# A nanobody against a Microbacterium DUF5655 protein

The starting design, a nanobody, lays its three binding loops (CDRs) across a sheet and a neighbouring loop of its target, a DUF5655 domain-containing protein from an unclassified Microbacterium. All structures and binding verdicts here are computed, not measured.

Target: MDQEPTVEQYLDGKSPEVVALYDRFIELAEGCGPFIYSVNKSAITIKGTRRGFAGVVPGDDHLRGYLDLTRAIGADPRIQRSAPYESRLFVNYFRVTSLDEMDDTFAQWLAEAYEVGRGAHLAGPKQR

Starting design: EVQLVESGGGLVQAGGSLRLSCVASGIDIDFILMAWYRQPPGNERDWVATIRRESTKYADSVKGRFTVSRDNAKNTLYLQMNSLEPEDTATYYCWDSMDDIWGQGTLVTVSS

Computed backbone of the complex, before any changes:
């Protein structure tokens, strides 16, 4: 019935700088392996074979988002907050304003999140 | 602009029930870790419950009595509070962990 925006529609009106940040994020995620998009009104999220693992909320001059890891990332100026939400998972919220911030360390965080998206560290789904 | 508005607070007798609501605007709360906190009079703000996607967690003091839930269609967070005790008296706040934004709070008073 109602259509969610496409990635292209969501990004239409964002500055070239923000689009470049988004493109870099996706490039790093593609380096991890296949995933699918789930775009909603507020965010562009990406899902692996078992669950969503990351997402971005493009702003006017920055890229915000989250990474689902099995740990809190700890002190780093790019990480705004981390919180546990399941027995093995933490949501880590990030904010970046430059391509240089999406460096090898950021790529490693995204690779950790990608493994959560595959469920590779779990024997099976948790009971709800 | 992200905004959170709590409602549903009031005066209730011990043993009673109350349902709080937190209406969010400006962002979909489904993927955001959302929480309820409470601040008893003259005390610090204490964590009550957390929800993200299908996962929920509760403070020991409220387990079995309180239930957090979310209605994605209404972009609304709920706290169902049963078997209320005078110690549950507090101003209750919802929290958006991604934006670090709080609502203005809703007062719950539980009388014996």
């Amino acid at each position: 019935m109602d259509q969610e925006p496409t990635v292209e529609q969501y990004l239409d009106g964002k500055s070239p700088e923000v689009v470049a940040l988004y493109d870099r994020f996706i490039e790093l995620a593609e380096g991890c392996g296949p995933f699918i998009y789930s775009v909603n009104k507020s965010a562009i999220t990406i899902k692996g074979t078992r669950r969503g693992f990351a997402g971005v909320v493009p702003g006017d001059d920055h890229l915000r988002g989250y990474l689902d890891l099995t740990r809190a990332i700890g002190a780093d100026p790019r990480i705004q907050r981390s919180a546990p939400y399941e027995s093995r998972l933490f949501v880590n919220y990030f904010r970046v304003t430059s391509l240089d911030e999406m460096d090898d360390t950021f790529a490693q965080w995204l690779a950790e999140a990608y493994e959560v998206g595959r469920g590779a560290h779990l024997a099976g789904p948790k009971q709800r | 602009e992200v905004q959170l508005v709590e409602s549903g607070g009031g005066l209730v007798q011990a043993g009673g029930s109350l349902r709080l609501s937190c209406v969010a605007s400006g962002i979909d709360i489904d993927f955001i870790l959302m929480a309820w906190y409470r601040q008893p009079p003259g005390n610090e703000r204490d964590w009550v419950a957390t929800i993200r996607r299908e996962s929920t967690k509760y403070a020991d003091s409220v387990k079995g009595r309180f239930t957090v839930s979310r209605d994605n269609a209404k972009n609304t967070l709920y706290l169902q509070m049963n078997s209320l005790e005078p110690e549950d008296t507090a101003t209750y706040y919802c929290w958006d962990s991604m934006d670090d934004i709080w609502g203005q709070g809703t007062l719950v008073t539980v009388s014996s």

Numbering runs sequentially along each chain rather than by an antibody scheme, and residues are the nanobody's unless marked as the target's. CDR1 reaches from target N40 and S42 to Y93, CDR2 meets target Y66, D68 and Y85, and CDR3 lies against target R64, R81 and Y93. The starting design is the first running best.

## CDR2 and CDR3 on the sheet

S55 rests on target Y85 and E86, hydrogen-bonding to the former's backbone. Is S55N predicted to improve binding over the running best?

Prediction: No, it's on par. Asparagine keeps both neighbours without the hydrogen bond, so that bond seems dispensable.

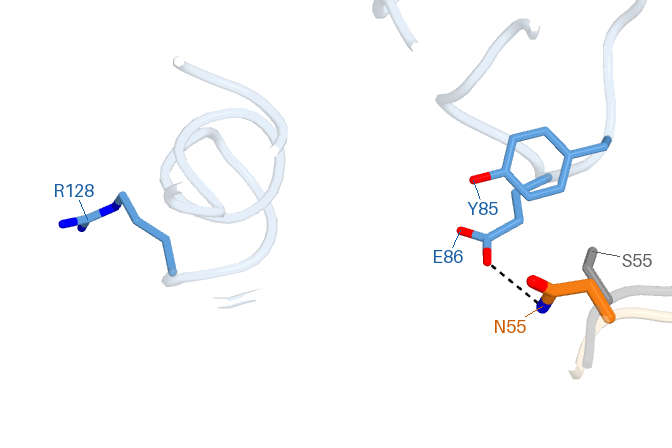
S55N beside target Y85 and E86, with the old side chain gray, the new one orange and target residues blue. These views use one predicted model apiece and draw its polar contacts as dashes; only those that persist from model to model count as bonds in the text.

S97 hydrogen-bonds to target Y93 and, through its backbone, to target R81. Is predicted binding diminished by S97K?

Prediction: Yes, greatly. The nanobody sits differently, with lysine pairing with target D68 but also approaching the positive target R51. A long, charged chain probably cannot fit serine's place.

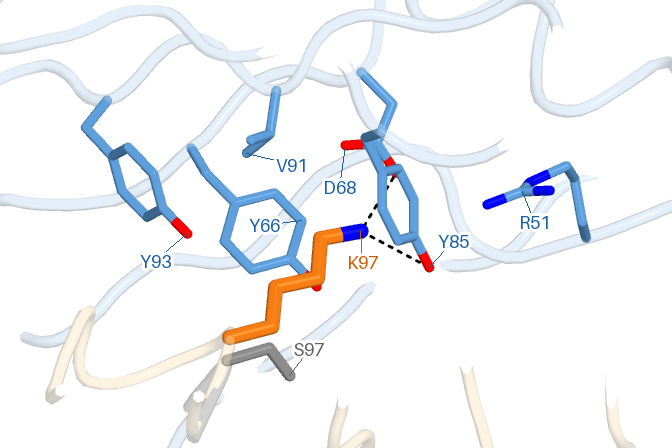
S97K with target R51, D68 and Y93, the old binder laid onto the new pose.

S55D and S97Y replace the same serines, while D100N removes a charge paired with target R81. Which is expected to bind more tightly, this design or the running best?

Prediction: The running best, by far. D55 bonds to the backbone of target E86, but Y97 lacks serine's bond to target Y93, and N100 has no salt bridge. No single replacement can be blamed.

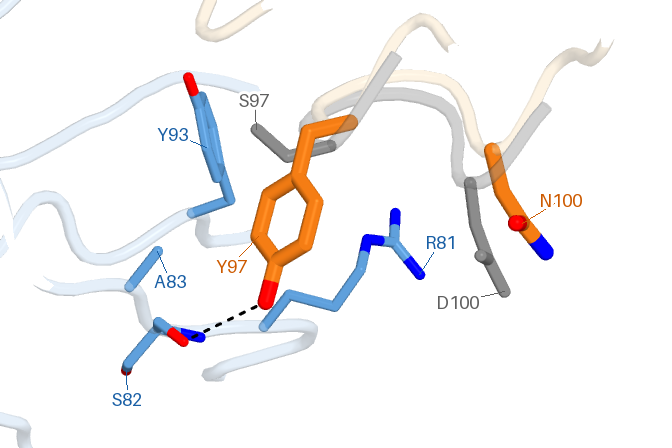
S97Y and D100N with target R81, A83 and Y93.

## Across the three loops

I32 grazes target Y93, S55 rests on target Y85 and E86, and D99 pairs with target R64. Is predicted binding impaired by I32L, S55G and D99V together?

Prediction: Yes, impaired. L32 settles against target Y93, but G55 and V99 contribute little contact. The nanobody shifts, and D28 takes over the salt bridge to target R64, apparently without making up the losses.

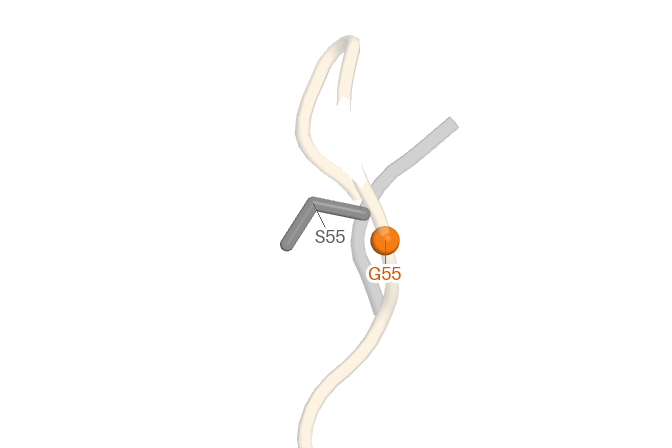
S55G, with the old binder laid onto the new pose and no target residue near enough to draw.

F31 lies against target A43 and Y66, S55 against target Y85 and E86, and K57 brushes target P84 and Y85. Is a design with F31I, S55P and K57F expected to bind less well?

Prediction: Yes, far less well. No reliable placement emerges, so contacts cannot explain it. Losing the F31 ring or stiffening CDR2 with proline might contribute.

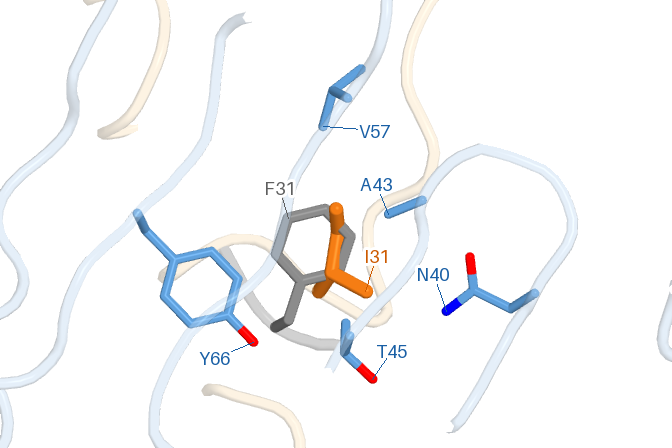
F31I with target A43, V57 and Y66.

D28 touches target N40 and S42, S55 target Y85 and E86, and D99 target R64. Do D28F, S55G and D99Y improve predicted binding?

Prediction: No, it's a large step backward. The nanobody shifts: F28 meets target R64, Y99 bonds to target Q80, and G55 loses touch. R52 also gives up its salt bridge to target D68, so the harm may be spread widely.

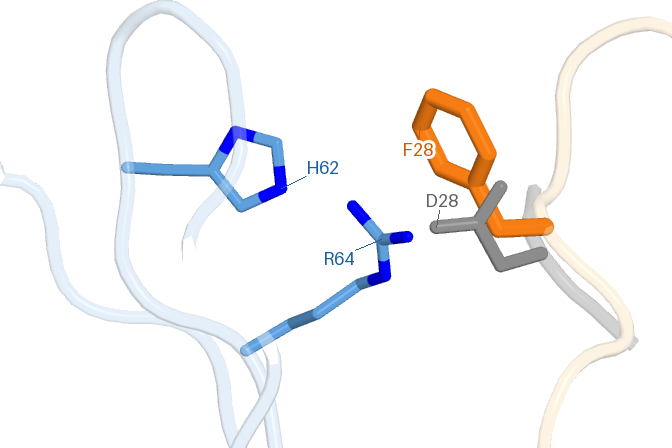
D28F with target H62 and R64, the old binder laid onto the new pose.

G26 skims target S42, I27 leans on it, and W95 lies against target R81. Is predicted binding diminished by G26H, I27A and W95Y?

Prediction: No, it is about the same. All three new residues make little or no contact, suggesting these positions are peripheral. The starting design remains the running best.

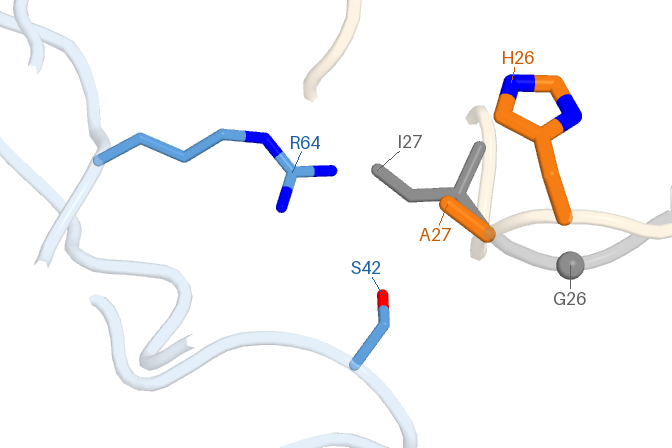
I27A and G26H with target S42 and R64.

R52 and D100 form salt bridges with target D68 and R81, while M98 covers target V57, R64, G65 and Y93. Which should bind more tightly in the model, a design with R52Y, M98W and D100N or the running best?

Prediction: The new design, which becomes the running best. Y52 hydrogen-bonds to target D68 and lies on target Y85 and V91. W98 covers methionine's patch and adds a backbone bond to target R64, while N100 still touches target R81. Broad rings may outweigh the lost salt bridges, though the credit cannot be divided.

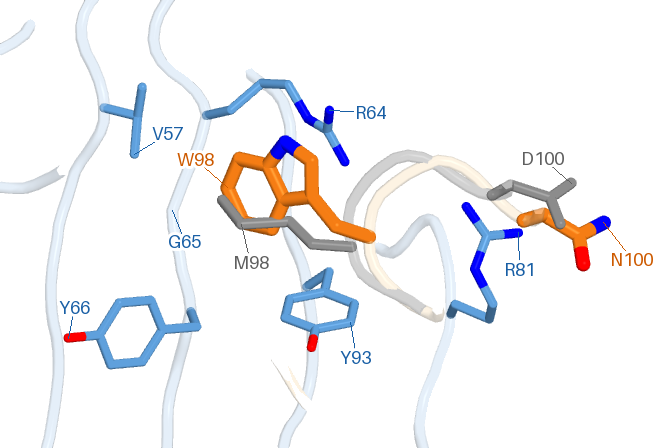
M98W and D100N with target V57, R64, R81 and Y93.

## Around target Y93, D68 and S42

S97 still touches target Y93 and hydrogen-bonds to it. Is predicted binding impaired by S97A?

Prediction: Yes, severely. Alanine keeps the backbone bond to target R81 but loses target Y93. Since only a hydroxyl is removed, that group probably matters greatly.

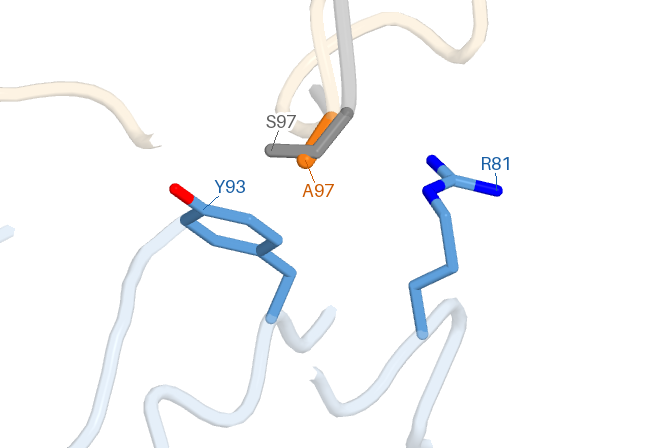
S97A with target R81 and Y93.

Y52 bonds to target D68 and rests on target Y85 and V91. Is the Y52F design expected to bind less well?

Prediction: Yes, much less well. The ring stays on target Y85 and V91, but the bond to target D68 disappears. That carboxylate seems to need a hydrogen-bond donor here.

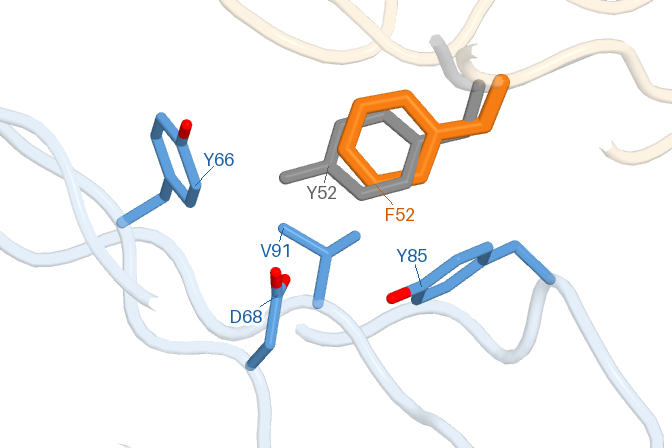
Y52F with target D68, Y85 and V91.

D30 hydrogen-bonds to target S42. Is D30G a predicted improvement?

Prediction: No, it's on par. Glycine makes no lasting contact, and D28 loses a salt bridge to target K41, suggesting these polar links add little.

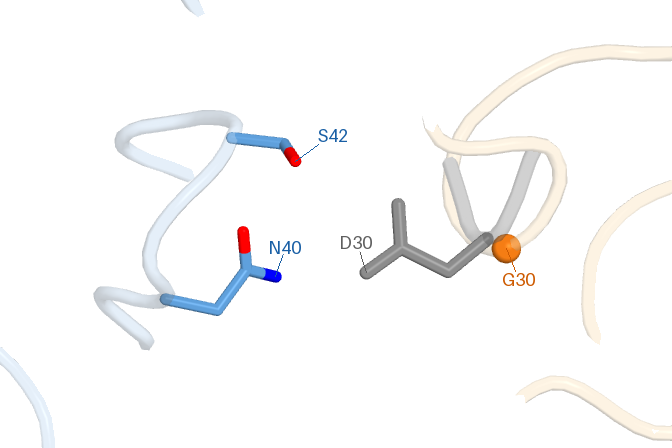
D30G with target N40 and S42.

Y52 spans target D68, Y85 and V91. Is predicted binding diminished by Y52H?

Prediction: Yes, sharply. Histidine retains only target Y85. It can donate a hydrogen bond, but is probably too short to reach target D68.

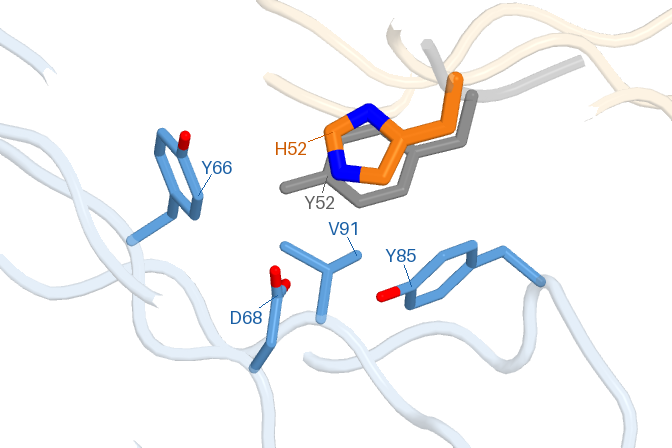
Y52H with target D68, Y85 and V91.

Y52, S97 and N100 meet target D68, Y93 and R81 respectively. Which is expected to bind more tightly, a design with Y52R, S97G and N100D or the running best?

Prediction: The running best, by a wide margin. Both original salt bridges return, but R52 nears the like-charged target R51, and G97 loses target Y93. Given S97A, the missing hydroxyl could be explanation enough.

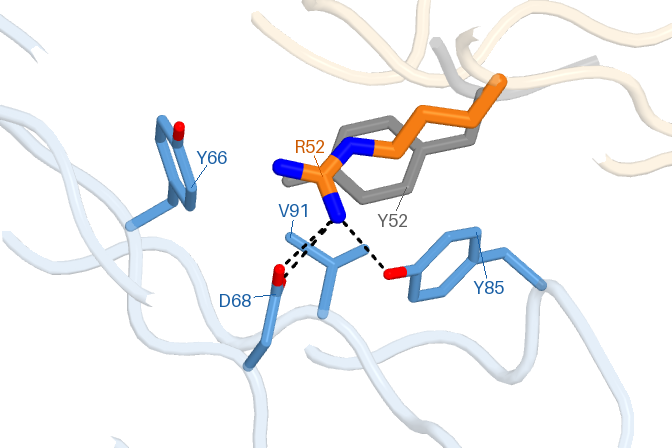
Y52R with target Y66, D68 and Y85.

## Around target R81, Y66 and Y85

N100 lies against target R81. Is predicted binding impaired by N100R?

Prediction: Yes, heavily, and no trustworthy pose is found. Repulsion between the two arginines is plausible, but there are no contacts to confirm it.

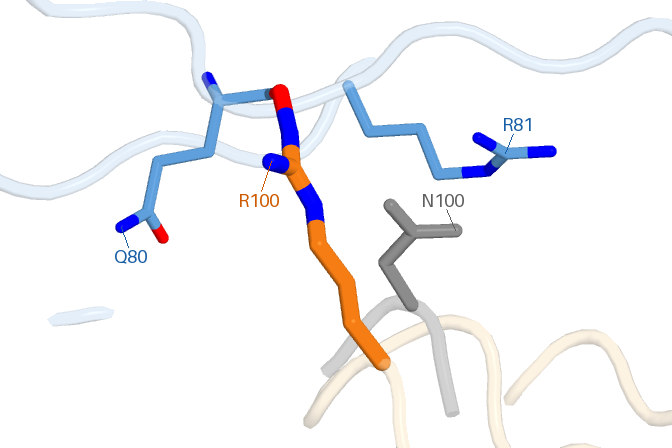
N100R with target Q80 and R81.

R53 touches target Y66 and pairs with target D68. Is the R53F design expected to bind less well?

Prediction: No, it binds better and becomes the running best. Phenylalanine stays on target Y66, and L33 gains target Y85. With Y52 already serving target D68, aromatic packing may be worth more than the salt bridge.

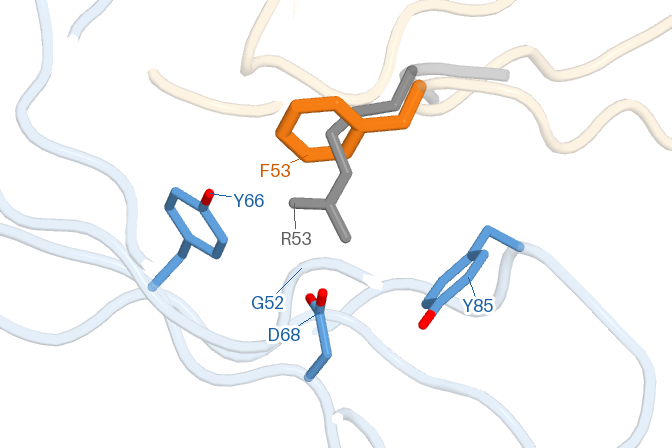
R53F with target Y66, D68 and Y85.

K57 only brushes target Y85. Is K57L a predicted improvement?

Prediction: Yes, an improvement, and it is carried forward. Leucine sits against target Y85, probably giving that ring better nonpolar cover than flexible, charged lysine.

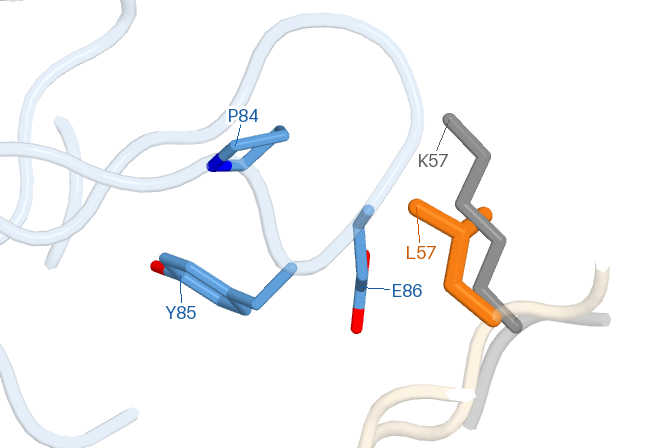
K57L with target P84, Y85 and E86.

S97 bonds to target R81 and Y93. Is predicted binding diminished by S97W?

Prediction: Yes, greatly. Tryptophan touches more, including target V91 and N92, but makes no hydrogen bond to target Y93, and L33 loses its own backbone bond there. The bulk seems to disturb neighbouring contacts.

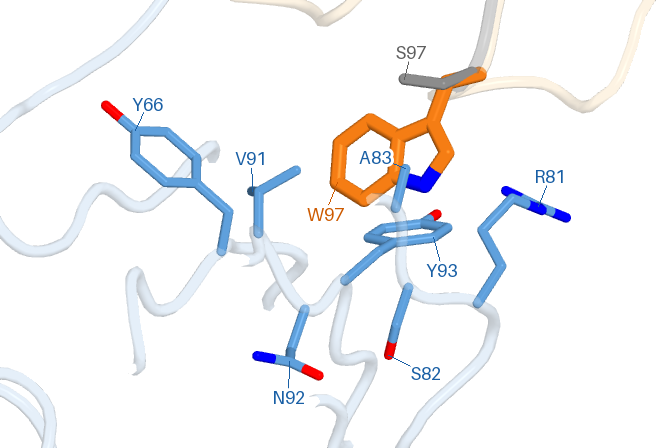
S97W with target R81, V91, N92 and Y93.

S97D replaces that same link to target R81 and Y93. Which is expected to bind more tightly, this design or the running best?

Prediction: The running best. Aspartate keeps the bond to target Y93, perhaps why the loss is smaller than with other replacements here. It also pairs with target R81, so its own contacts don't explain the decline; burying a charge may be costly.

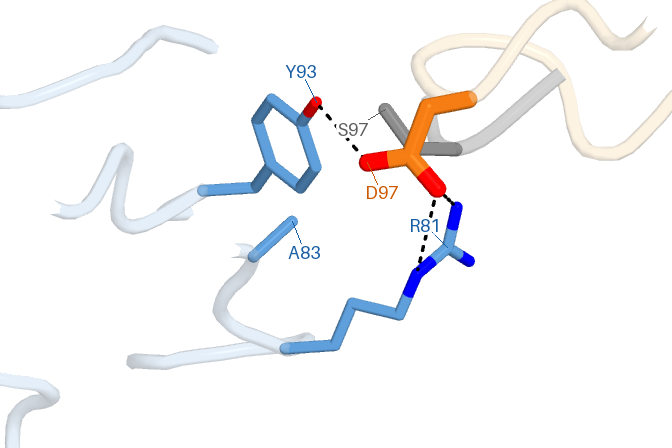
S97D with target R81, A83 and Y93.

## What this target wants

The overall best carries R52Y, R53F, K57L, M98W and D100N. It has a confidently modelled interface and is predicted to bind far better than the starting design.

Final design: EVQLVESGGGLVQAGGSLRLSCVASGIDIDFILMAWYRQPPGNERDWVATIYFESTLYADSVKGRFTVSRDNAKNTLYLQMNSLEPEDTATYYCWDSWDNIWGQGTLVTVSS

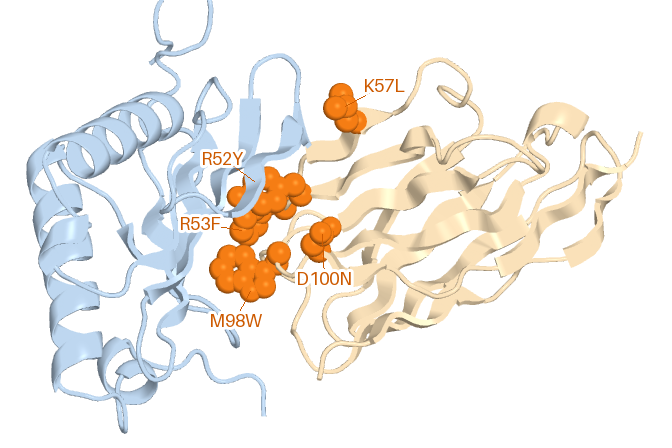
The final complex, with the target pale blue, the binder pale orange and side chains that differ from the start as orange spheres.

The predictions favor two precise hydroxyls: S97 for target Y93, and Y52 for target D68. Around them they favor nonpolar cover, with F53 on target Y66, L57 on target Y85 and, though never tested alone, W98 over target V57, R64, G65 and Y93. F31, L33 and the salt bridge from D99 to target R64 also persist, while positions 26, 27, 30, 55 and 95 tolerate some change.

The predictions disfavor removing either hydroxyl, adding bulk or charge at position 97, shortening the ring's reach at 52, or putting arginine at 100 beside target R81. On this surface, a well-placed hydrogen bond and close packing appear to be worth more than extra salt bridges.